Replacements in a minibinder against an ASCH domain-containing protein

The starting design was a helical, 64-residue minibinder that lay against an ASCH domain-containing protein from Limimonas halophila, mainly through its first and third helices.

Target sequence: MKQALFLQIVMAPGNVRAILAGAKTQTRRLAWRPDGRPTRWRQLHDRVRAGEAVTLWVREAHAFDADGTPIYRATTARTDVRRWRSPIHMPWRACRLTLTLTDTRLAPVTAISEADARAEGAPPSADGTHRAGFREMWESLHGRGAWDADPEVVALSFTAHRWDEQNA

Starting binder: MTVKERIIKKLMPMMRVLMSEEEQEEVMKKIKAAGGDEQKIINALEDGFDELMKNSGNNSDDDQ

Predicted complex (target, then binder):
């Protein structure tokens, strides 16, 4: 059997919580850099369409206790963490969550359906739609105006596996 | 449960699910040679994952 691709993905704490709760089964990433070059997600889309299996290991905001055990910002009840480390510094040894890709699609971000917006895991907006809730999340992550710019995204569909629940 | 026991309880299922059969066999060979030494078992699992993850982390210029 050929080896699956293993790649990292950064997730904000709210999105991690949504994945762990079972609400988030899709995530959208920009297909193009500002200079017009493809992002790693656009390149990944071609590899998935060519039949490659992909697992993403999730990097998230974290800290370590005195004995080196990870503390995760998304889920900890602790109030005594002095400094949260950025996801970009998370070693794989601290990873508790992996995503197995089931599909990838290219589309403009505004093409998201209500059903797909539910799969993104954002709560609905005040008007009750998940699409509007996703728009709010998108602009909080990418800045004011990022929705109206309507960039092309790669929609990653996945199943999630949590590894820290197996500690007894 | 000790820190080492907790690490093994996490990494063993990860190895069984995330690695190919060939990769698992290589790790299991080292685990068997460890003779119950927990640190050697951890080293075998971590070496296997270090190899698996070797090219998986690149700096994301599309960070969230």
């Amino acid at each position: 059997m050929k080896q699956a691709l293993f790649l990292q993905i950064v997730m904000a704490p709210g999105n991690v919580r949504a994945i762990l709760a079972g609400a988030k089964t899709q995530t959208r990433r920009l297909a193009w850099r500002p200079d017009g070059r493809p992002t790693r997600w656009r390149q990944l889309h071609d590899r998935v369409r060519a039949g490659e299996a992909v697992t993403l290991w999730v990097r998230e905001a974290h800290a370590f206790d005195a004995d080196g055990t990870p503390i995760y910002r998304a889920t900890t009840a602790r109030t005594d963490v002095r400094r949260w480390r950025s996801p970009i510094h998370m070693p794989w040894r601290a990873c508790r969550l992996t995503l197995t890709l089931t599909d990838t699609r290219l589309a403009p971000v505004t093409a998201i359906s209500e059903a797909d917006a539910r799969a993104e895991g954002a709560p609905p907006s005040a008007d009750g739609t998940h699409r509007a809730g996703f728009r709010e999340m998108w602009e909080s992550l990418h800045g004011r105006g990022a929705w109206d710019a309507d960039p092309e995204v790669v929609a990653l569909s996945f199943t999630a596996h949590r590894w820290d629940e197996q500690n007894a | 449960m000790t820190v080492k026991e907790r690490i093994i309880k996490k990494l063993m299922p990860m190895m069984r699910v995330l690695m190919s059969e060939e990769e698992q066999e290589e790790v299991m060979k080292k685990i068997k040679a460890a003779g119950g030494d927990e640190q050697k078992i951890i080293n075998a699992l971590e070496d296997g994952f270090d190899e698996l993850m070797k090219n998986s982390g690149n700096n994301s210029d599309d960070d969230q």

Binder helix 1 ran past the target's loop residue Trp163. Helix 3 covered the target's helical Trp92 and Arg93 and strand residues Phe6 and Trp57, while the acidic tail reached target Arg33 and Arg40. All structures and outcomes came from computational prediction, and nothing was measured experimentally. Each candidate was compared with the parent sequence, the best binder up to that point.

1. Arg6→Lys, Leu18→Lys, Glu23→Ala and Asn58→Asp were together predicted to be very harmful. No reliable pose emerged. Leu18 in helix 1 had rested on target Phe6 and Trp163, where a charge may fit poorly, and Glu23 had hydrogen-bonded to target Gln3. No single cause could be isolated.

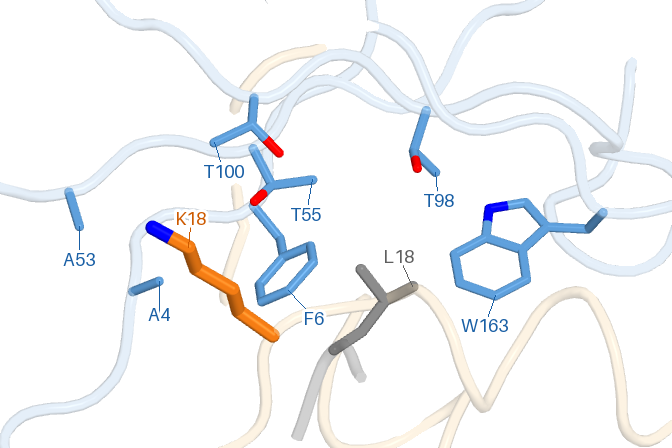
Leu18→Lys overlaid on the parent pose near target Phe6 and Trp163, with the old side chain gray, the new one orange and target residues blue. Each close-up shows one of several predicted models, with close polar atoms joined by dashes; the text follows the consensus of the predictions, so the two can differ.

2. Val3→Tyr, Lys9→His, Leu18→Trp and Glu46→Asp also made a combination predicted to be very harmful. The model could not place this binder with confidence. Larger rings might have crowded target Asp67, beside Val3, or the aromatic patch beside Leu18, but their separate effects were unknown.

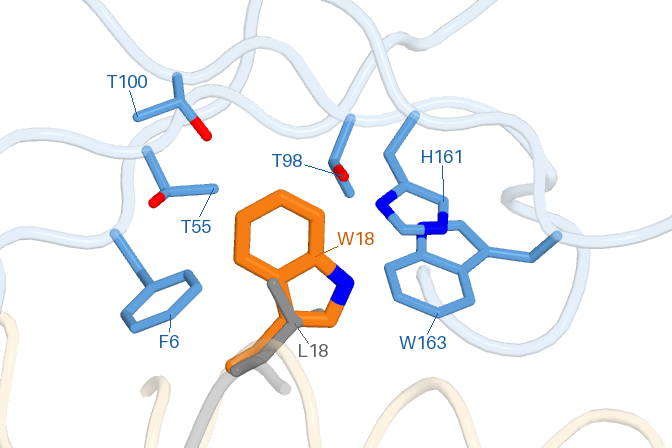
Leu18→Trp overlaid on the parent pose near target Phe6 and Trp163.

3. Gln64→Lys was predicted to be harmless, with no real gain. The terminal residue exchanged glancing contacts for packing on target His142, and binder Asp62 added a salt bridge to target Arg33. The parent sequence was kept, and such tail contacts appeared to count for little.

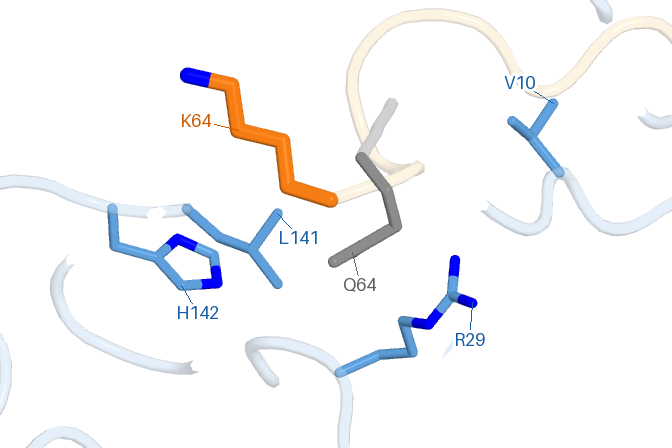
Gln64→Lys with target Val10, Arg29, Leu141 and His142.

4. For Phe49→Tyr, the predicted effect was very harmful. The helix 3 ring still touched target Trp92 and now reached Phe6, but the binder shifted and its Leu18 left target Trp163. The added hydroxyl may have been hard to accommodate among these aromatic residues.

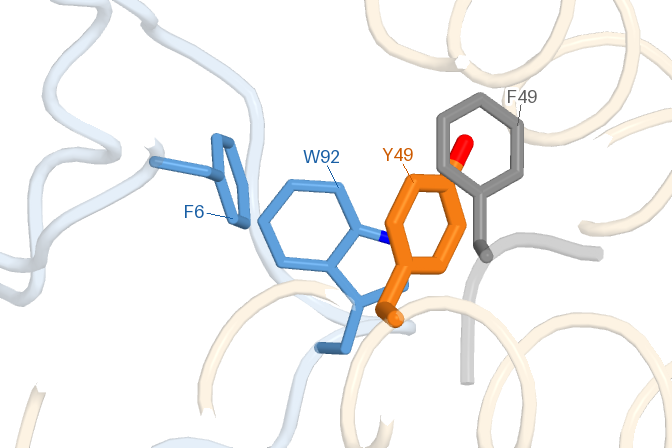
Phe49→Tyr with target Phe6 and Trp92.

5. Met14→Ala in helix 1 was likewise predicted to be very harmful. Alanine remained against target Trp163, but the pose moved. A methyl group probably could not fill the space that the long, nonpolar methionine had occupied.

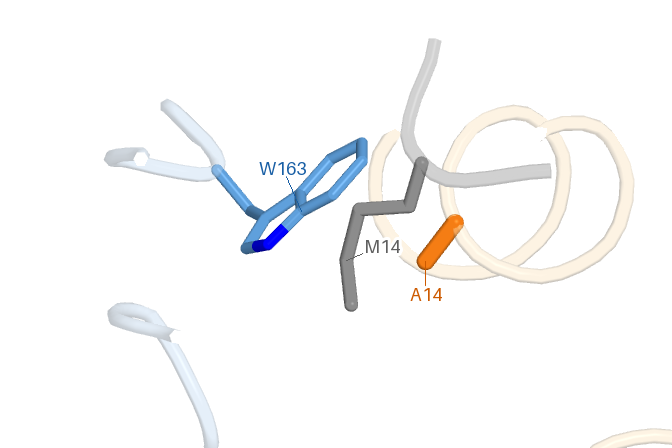
Met14→Ala with target Trp163.

6. Glu46→Asp, this time alone, was predicted to be harmful. The shorter helix 3 side chain kept its salt bridge to target Arg93 and its contact with Trp92, but no longer packed on the arginine. Reach therefore seemed to matter as well as charge.

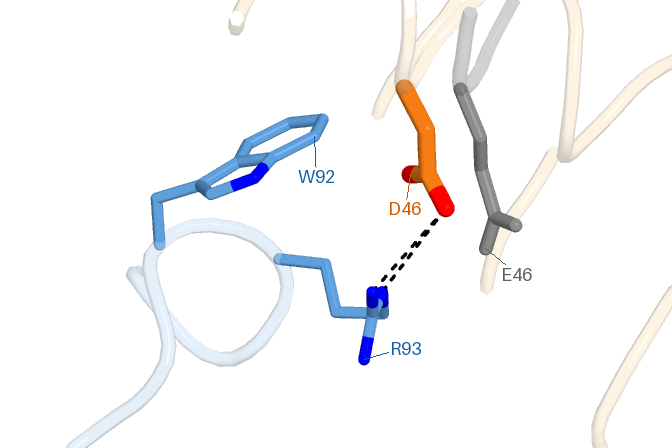
Glu46→Asp with target Trp92 and Arg93.

7. Met53→Glu was predicted to be helpful and entered the parent sequence. Methionine in helix 3 had packed on target Phe6, Trp57 and Trp92. Glutamate stayed on Trp57 and hydrogen-bonded to it and to the target's Gln8 backbone, suggesting that this strand edge offered polar partners methionine had left unused. The binder also shifted, bringing its Ile7 and Leu11 onto target Arg93.

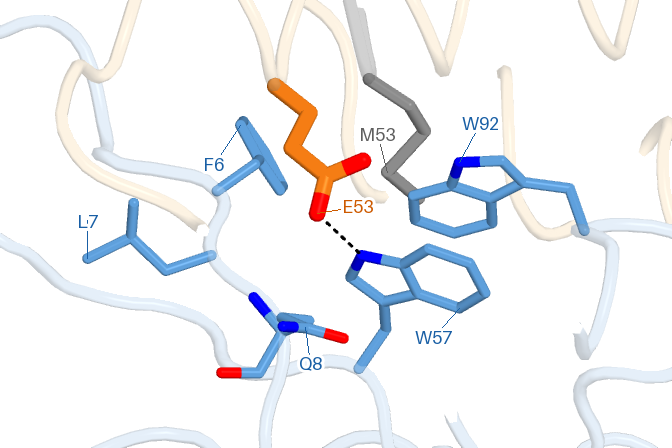
Met53→Glu with target Phe6, Gln8, Trp57 and Trp92.

8. Pro13→Arg, also predicted to be helpful, was carried forward. Proline had by then only grazed target Trp163, whereas arginine packed on it and hydrogen-bonded to its backbone. Removing proline, which lacks the amide hydrogen used in helical bonding, may also have steadied helix 1.

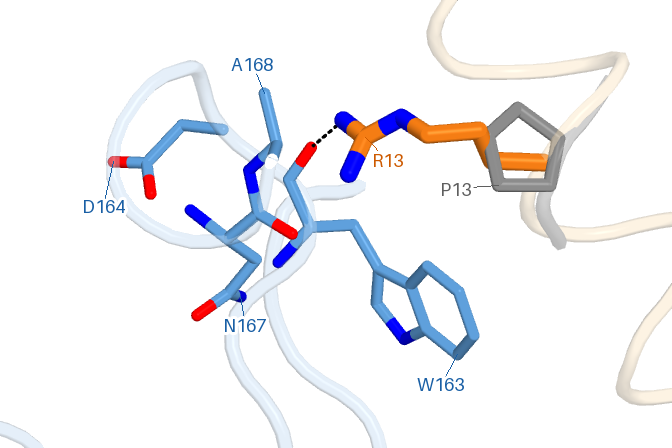
Pro13→Arg with target Trp163 and Asp164.

9. Arg13→Asp changed little and was predicted to be harmless, so arginine stayed. Aspartate packed on target Trp163 without the hydrogen bond. Since either charge served, the earlier gain probably owed more to losing proline than to that bond.

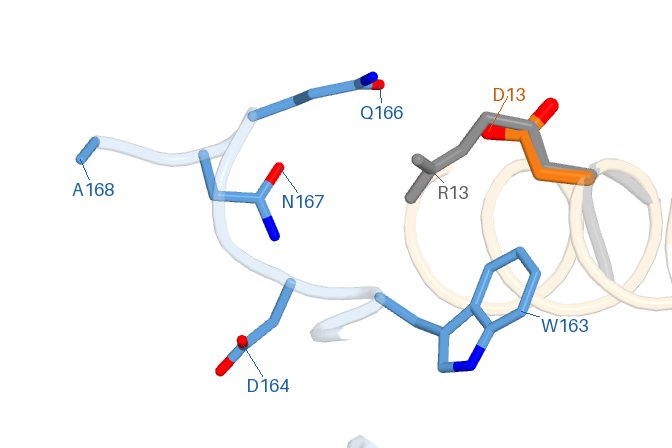
Arg13→Asp with target Trp163 and Asp164.

10. Asn59→Gln in the tail was predicted to be harmless but brought no advantage, and was not retained. Asparagine had no stable target partner, and the longer amide merely brushed target Arg40.

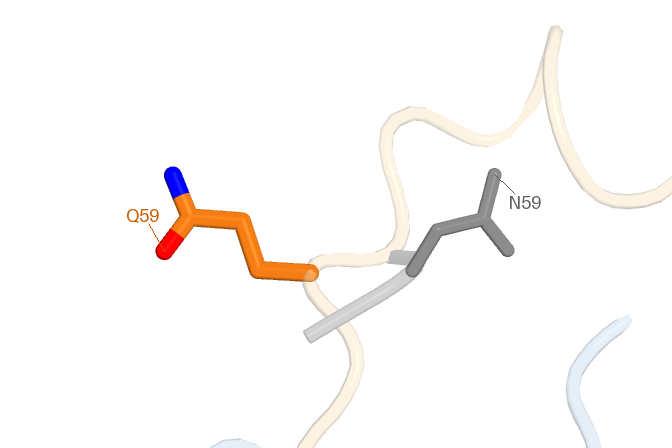
Asn59→Gln, with no target residue near enough to be drawn.

11. The prediction for Lys10→Leu was harmful. From helix 1, lysine had hydrogen-bonded to the backbone of target Arg93 and Cys95. Leucine packed on target Trp163 and Asp164 but had no amino group to offer backbone oxygens, which likely explained the loss.

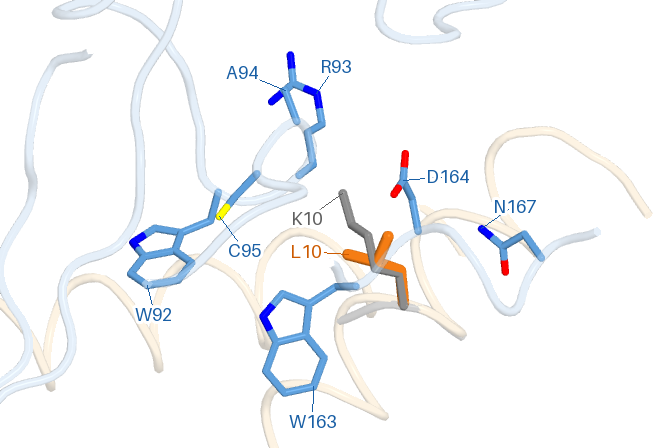
Lys10→Leu with target Arg93, Cys95, Trp163 and Asp164.

12. Val3→Gln, Leu18→Ala, Ile42→Ser and Asp63→Gly were jointly predicted to be very harmful. Position 3 moved from target Asp67 and Gly68 to Thr69, while the smaller residues at 18, 42 and 63 gave up target Trp163, Arg93 and Arg40, respectively. Binder Glu46 also lost its salt bridge to target Arg93. The damage could not be assigned to one replacement.

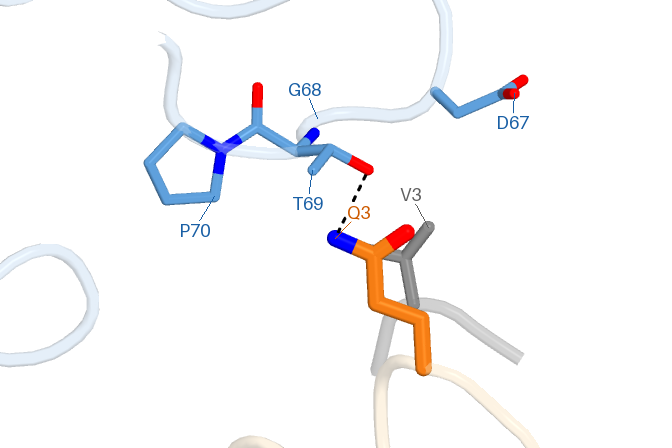
Val3→Gln with target Asp67, Gly68 and Thr69.

13. Phe49→Met was predicted to be harmful. Methionine still lay against target Trp92, so the contacts alone did not explain the decline. Taken with the tyrosine result, it suggested a preference for a flat, wholly nonpolar ring.

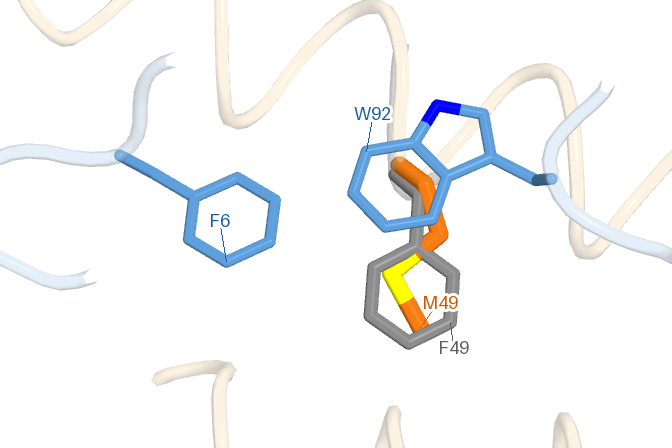
Phe49→Met with target Phe6 and Trp92.

14. Combining Leu11→Lys, Arg13→Asp, Ile42→Met and Glu53→Ala was predicted to be very harmful. The pose changed, positions 11 and 42 left target Arg93, and alanine could not make the hydrogen bonds to target Gln8 and Trp57. Arg13→Asp had been tolerated alone, which pointed toward the other replacements without separating them.

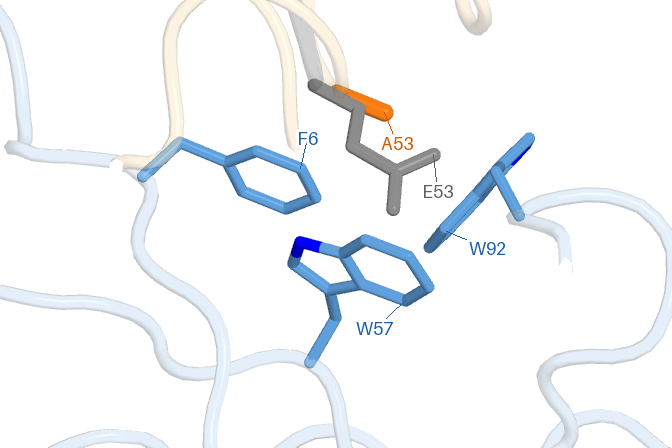
Glu53→Ala with target Phe6, Trp57 and Trp92, the old binder overlaid on the new pose.

15. Asn55→Arg, Gly57→Lys, Asn59→Gln and Ser60→Val were predicted to be helpful as a set, and all joined the parent sequence. In a shifted pose, the previously unengaged tail positions found partners: Gln59 packed on target Leu5 and hydrogen-bonded to Arg47, and Val60 met target Leu7. In helix 3, Arg55 and Lys57 made little or no contact, though replacing glycine may have firmed the helix. Asn59→Gln alone had been neutral, so any benefit from it apparently depended on its neighbors.

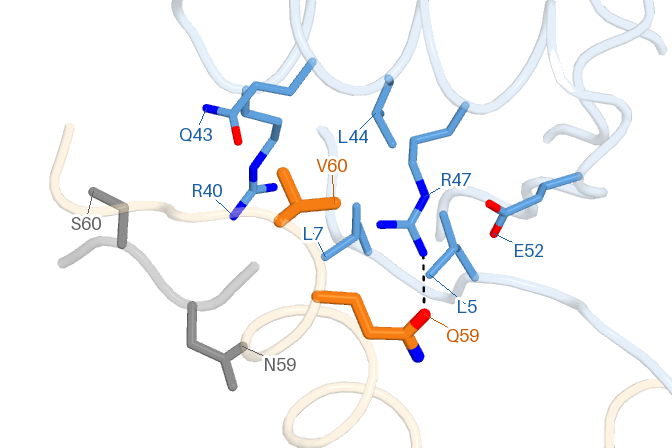
Asn59→Gln and Ser60→Val with target Leu5, Leu7 and Arg47, the old binder overlaid on the new pose.

16. Leu52→Lys in helix 3 was predicted to be harmless, without improvement, and leucine was kept. Both residues packed on target Phe6, with lysine's hydrocarbon stem presumably standing in for leucine.

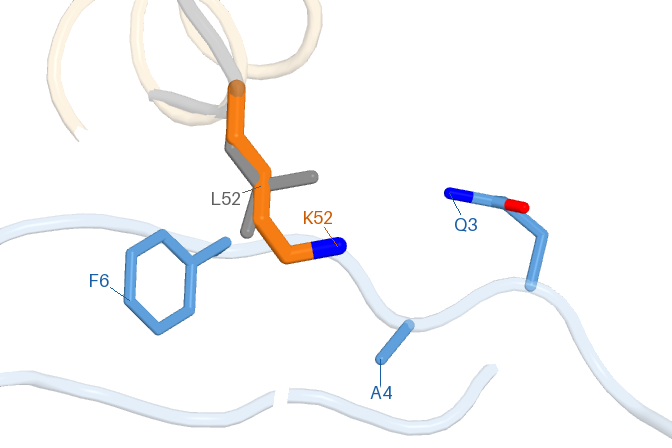
Leu52→Lys with target Gln3, Ala4 and Phe6.

Candidate 15 was the best overall, carrying Pro13→Arg, Met53→Glu, Asn55→Arg, Gly57→Lys, Asn59→Gln and Ser60→Val. It was predicted to be far better than the starting design, with a confidently modelled interface.

Final binder: MTVKERIIKKLMRMMRVLMSEEEQEEVMKKIKAAGGDEQKIINALEDGFDELEKRSKNQVDDDQ

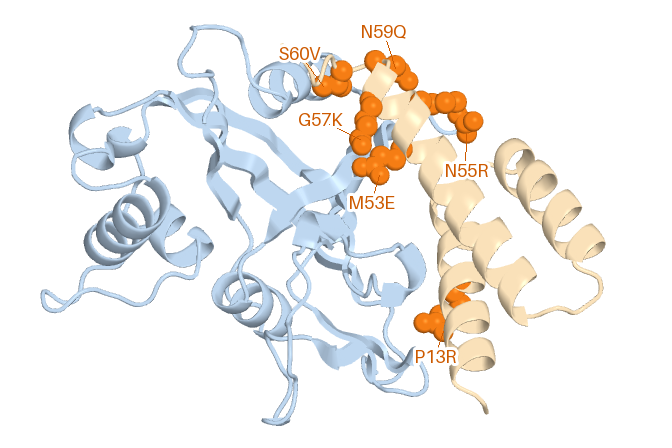
The final complex, with the target pale blue, the binder pale orange and side chains that differ from the start as orange spheres.

The predictions favored a binder that covered the target's Phe6, Trp92 and Trp163 with well-fitted nonpolar side chains, notably Met14 and Phe49. Leu18 contributed packing there, as did Ile7, Leu11 and Ile42 at target Arg93, although none of these was tested alone. Long polar side chains were favored around that core: Lys10 for the target backbone at Arg93 and Cys95, Glu46 for target Arg93, and Glu53 for target Trp57 and the Gln8 backbone. Gln59 and Val60 extended the interface to target Leu5, Leu7 and Arg47 as part of a favored group, while positions 13, 52 and 64 tolerated changes in charge. The predictions argued against proline at 13, shorter side chains at 14 or 46, nonpolar residues in place of the hydrogen bonders at 10 or 53, and tyrosine or methionine at 49.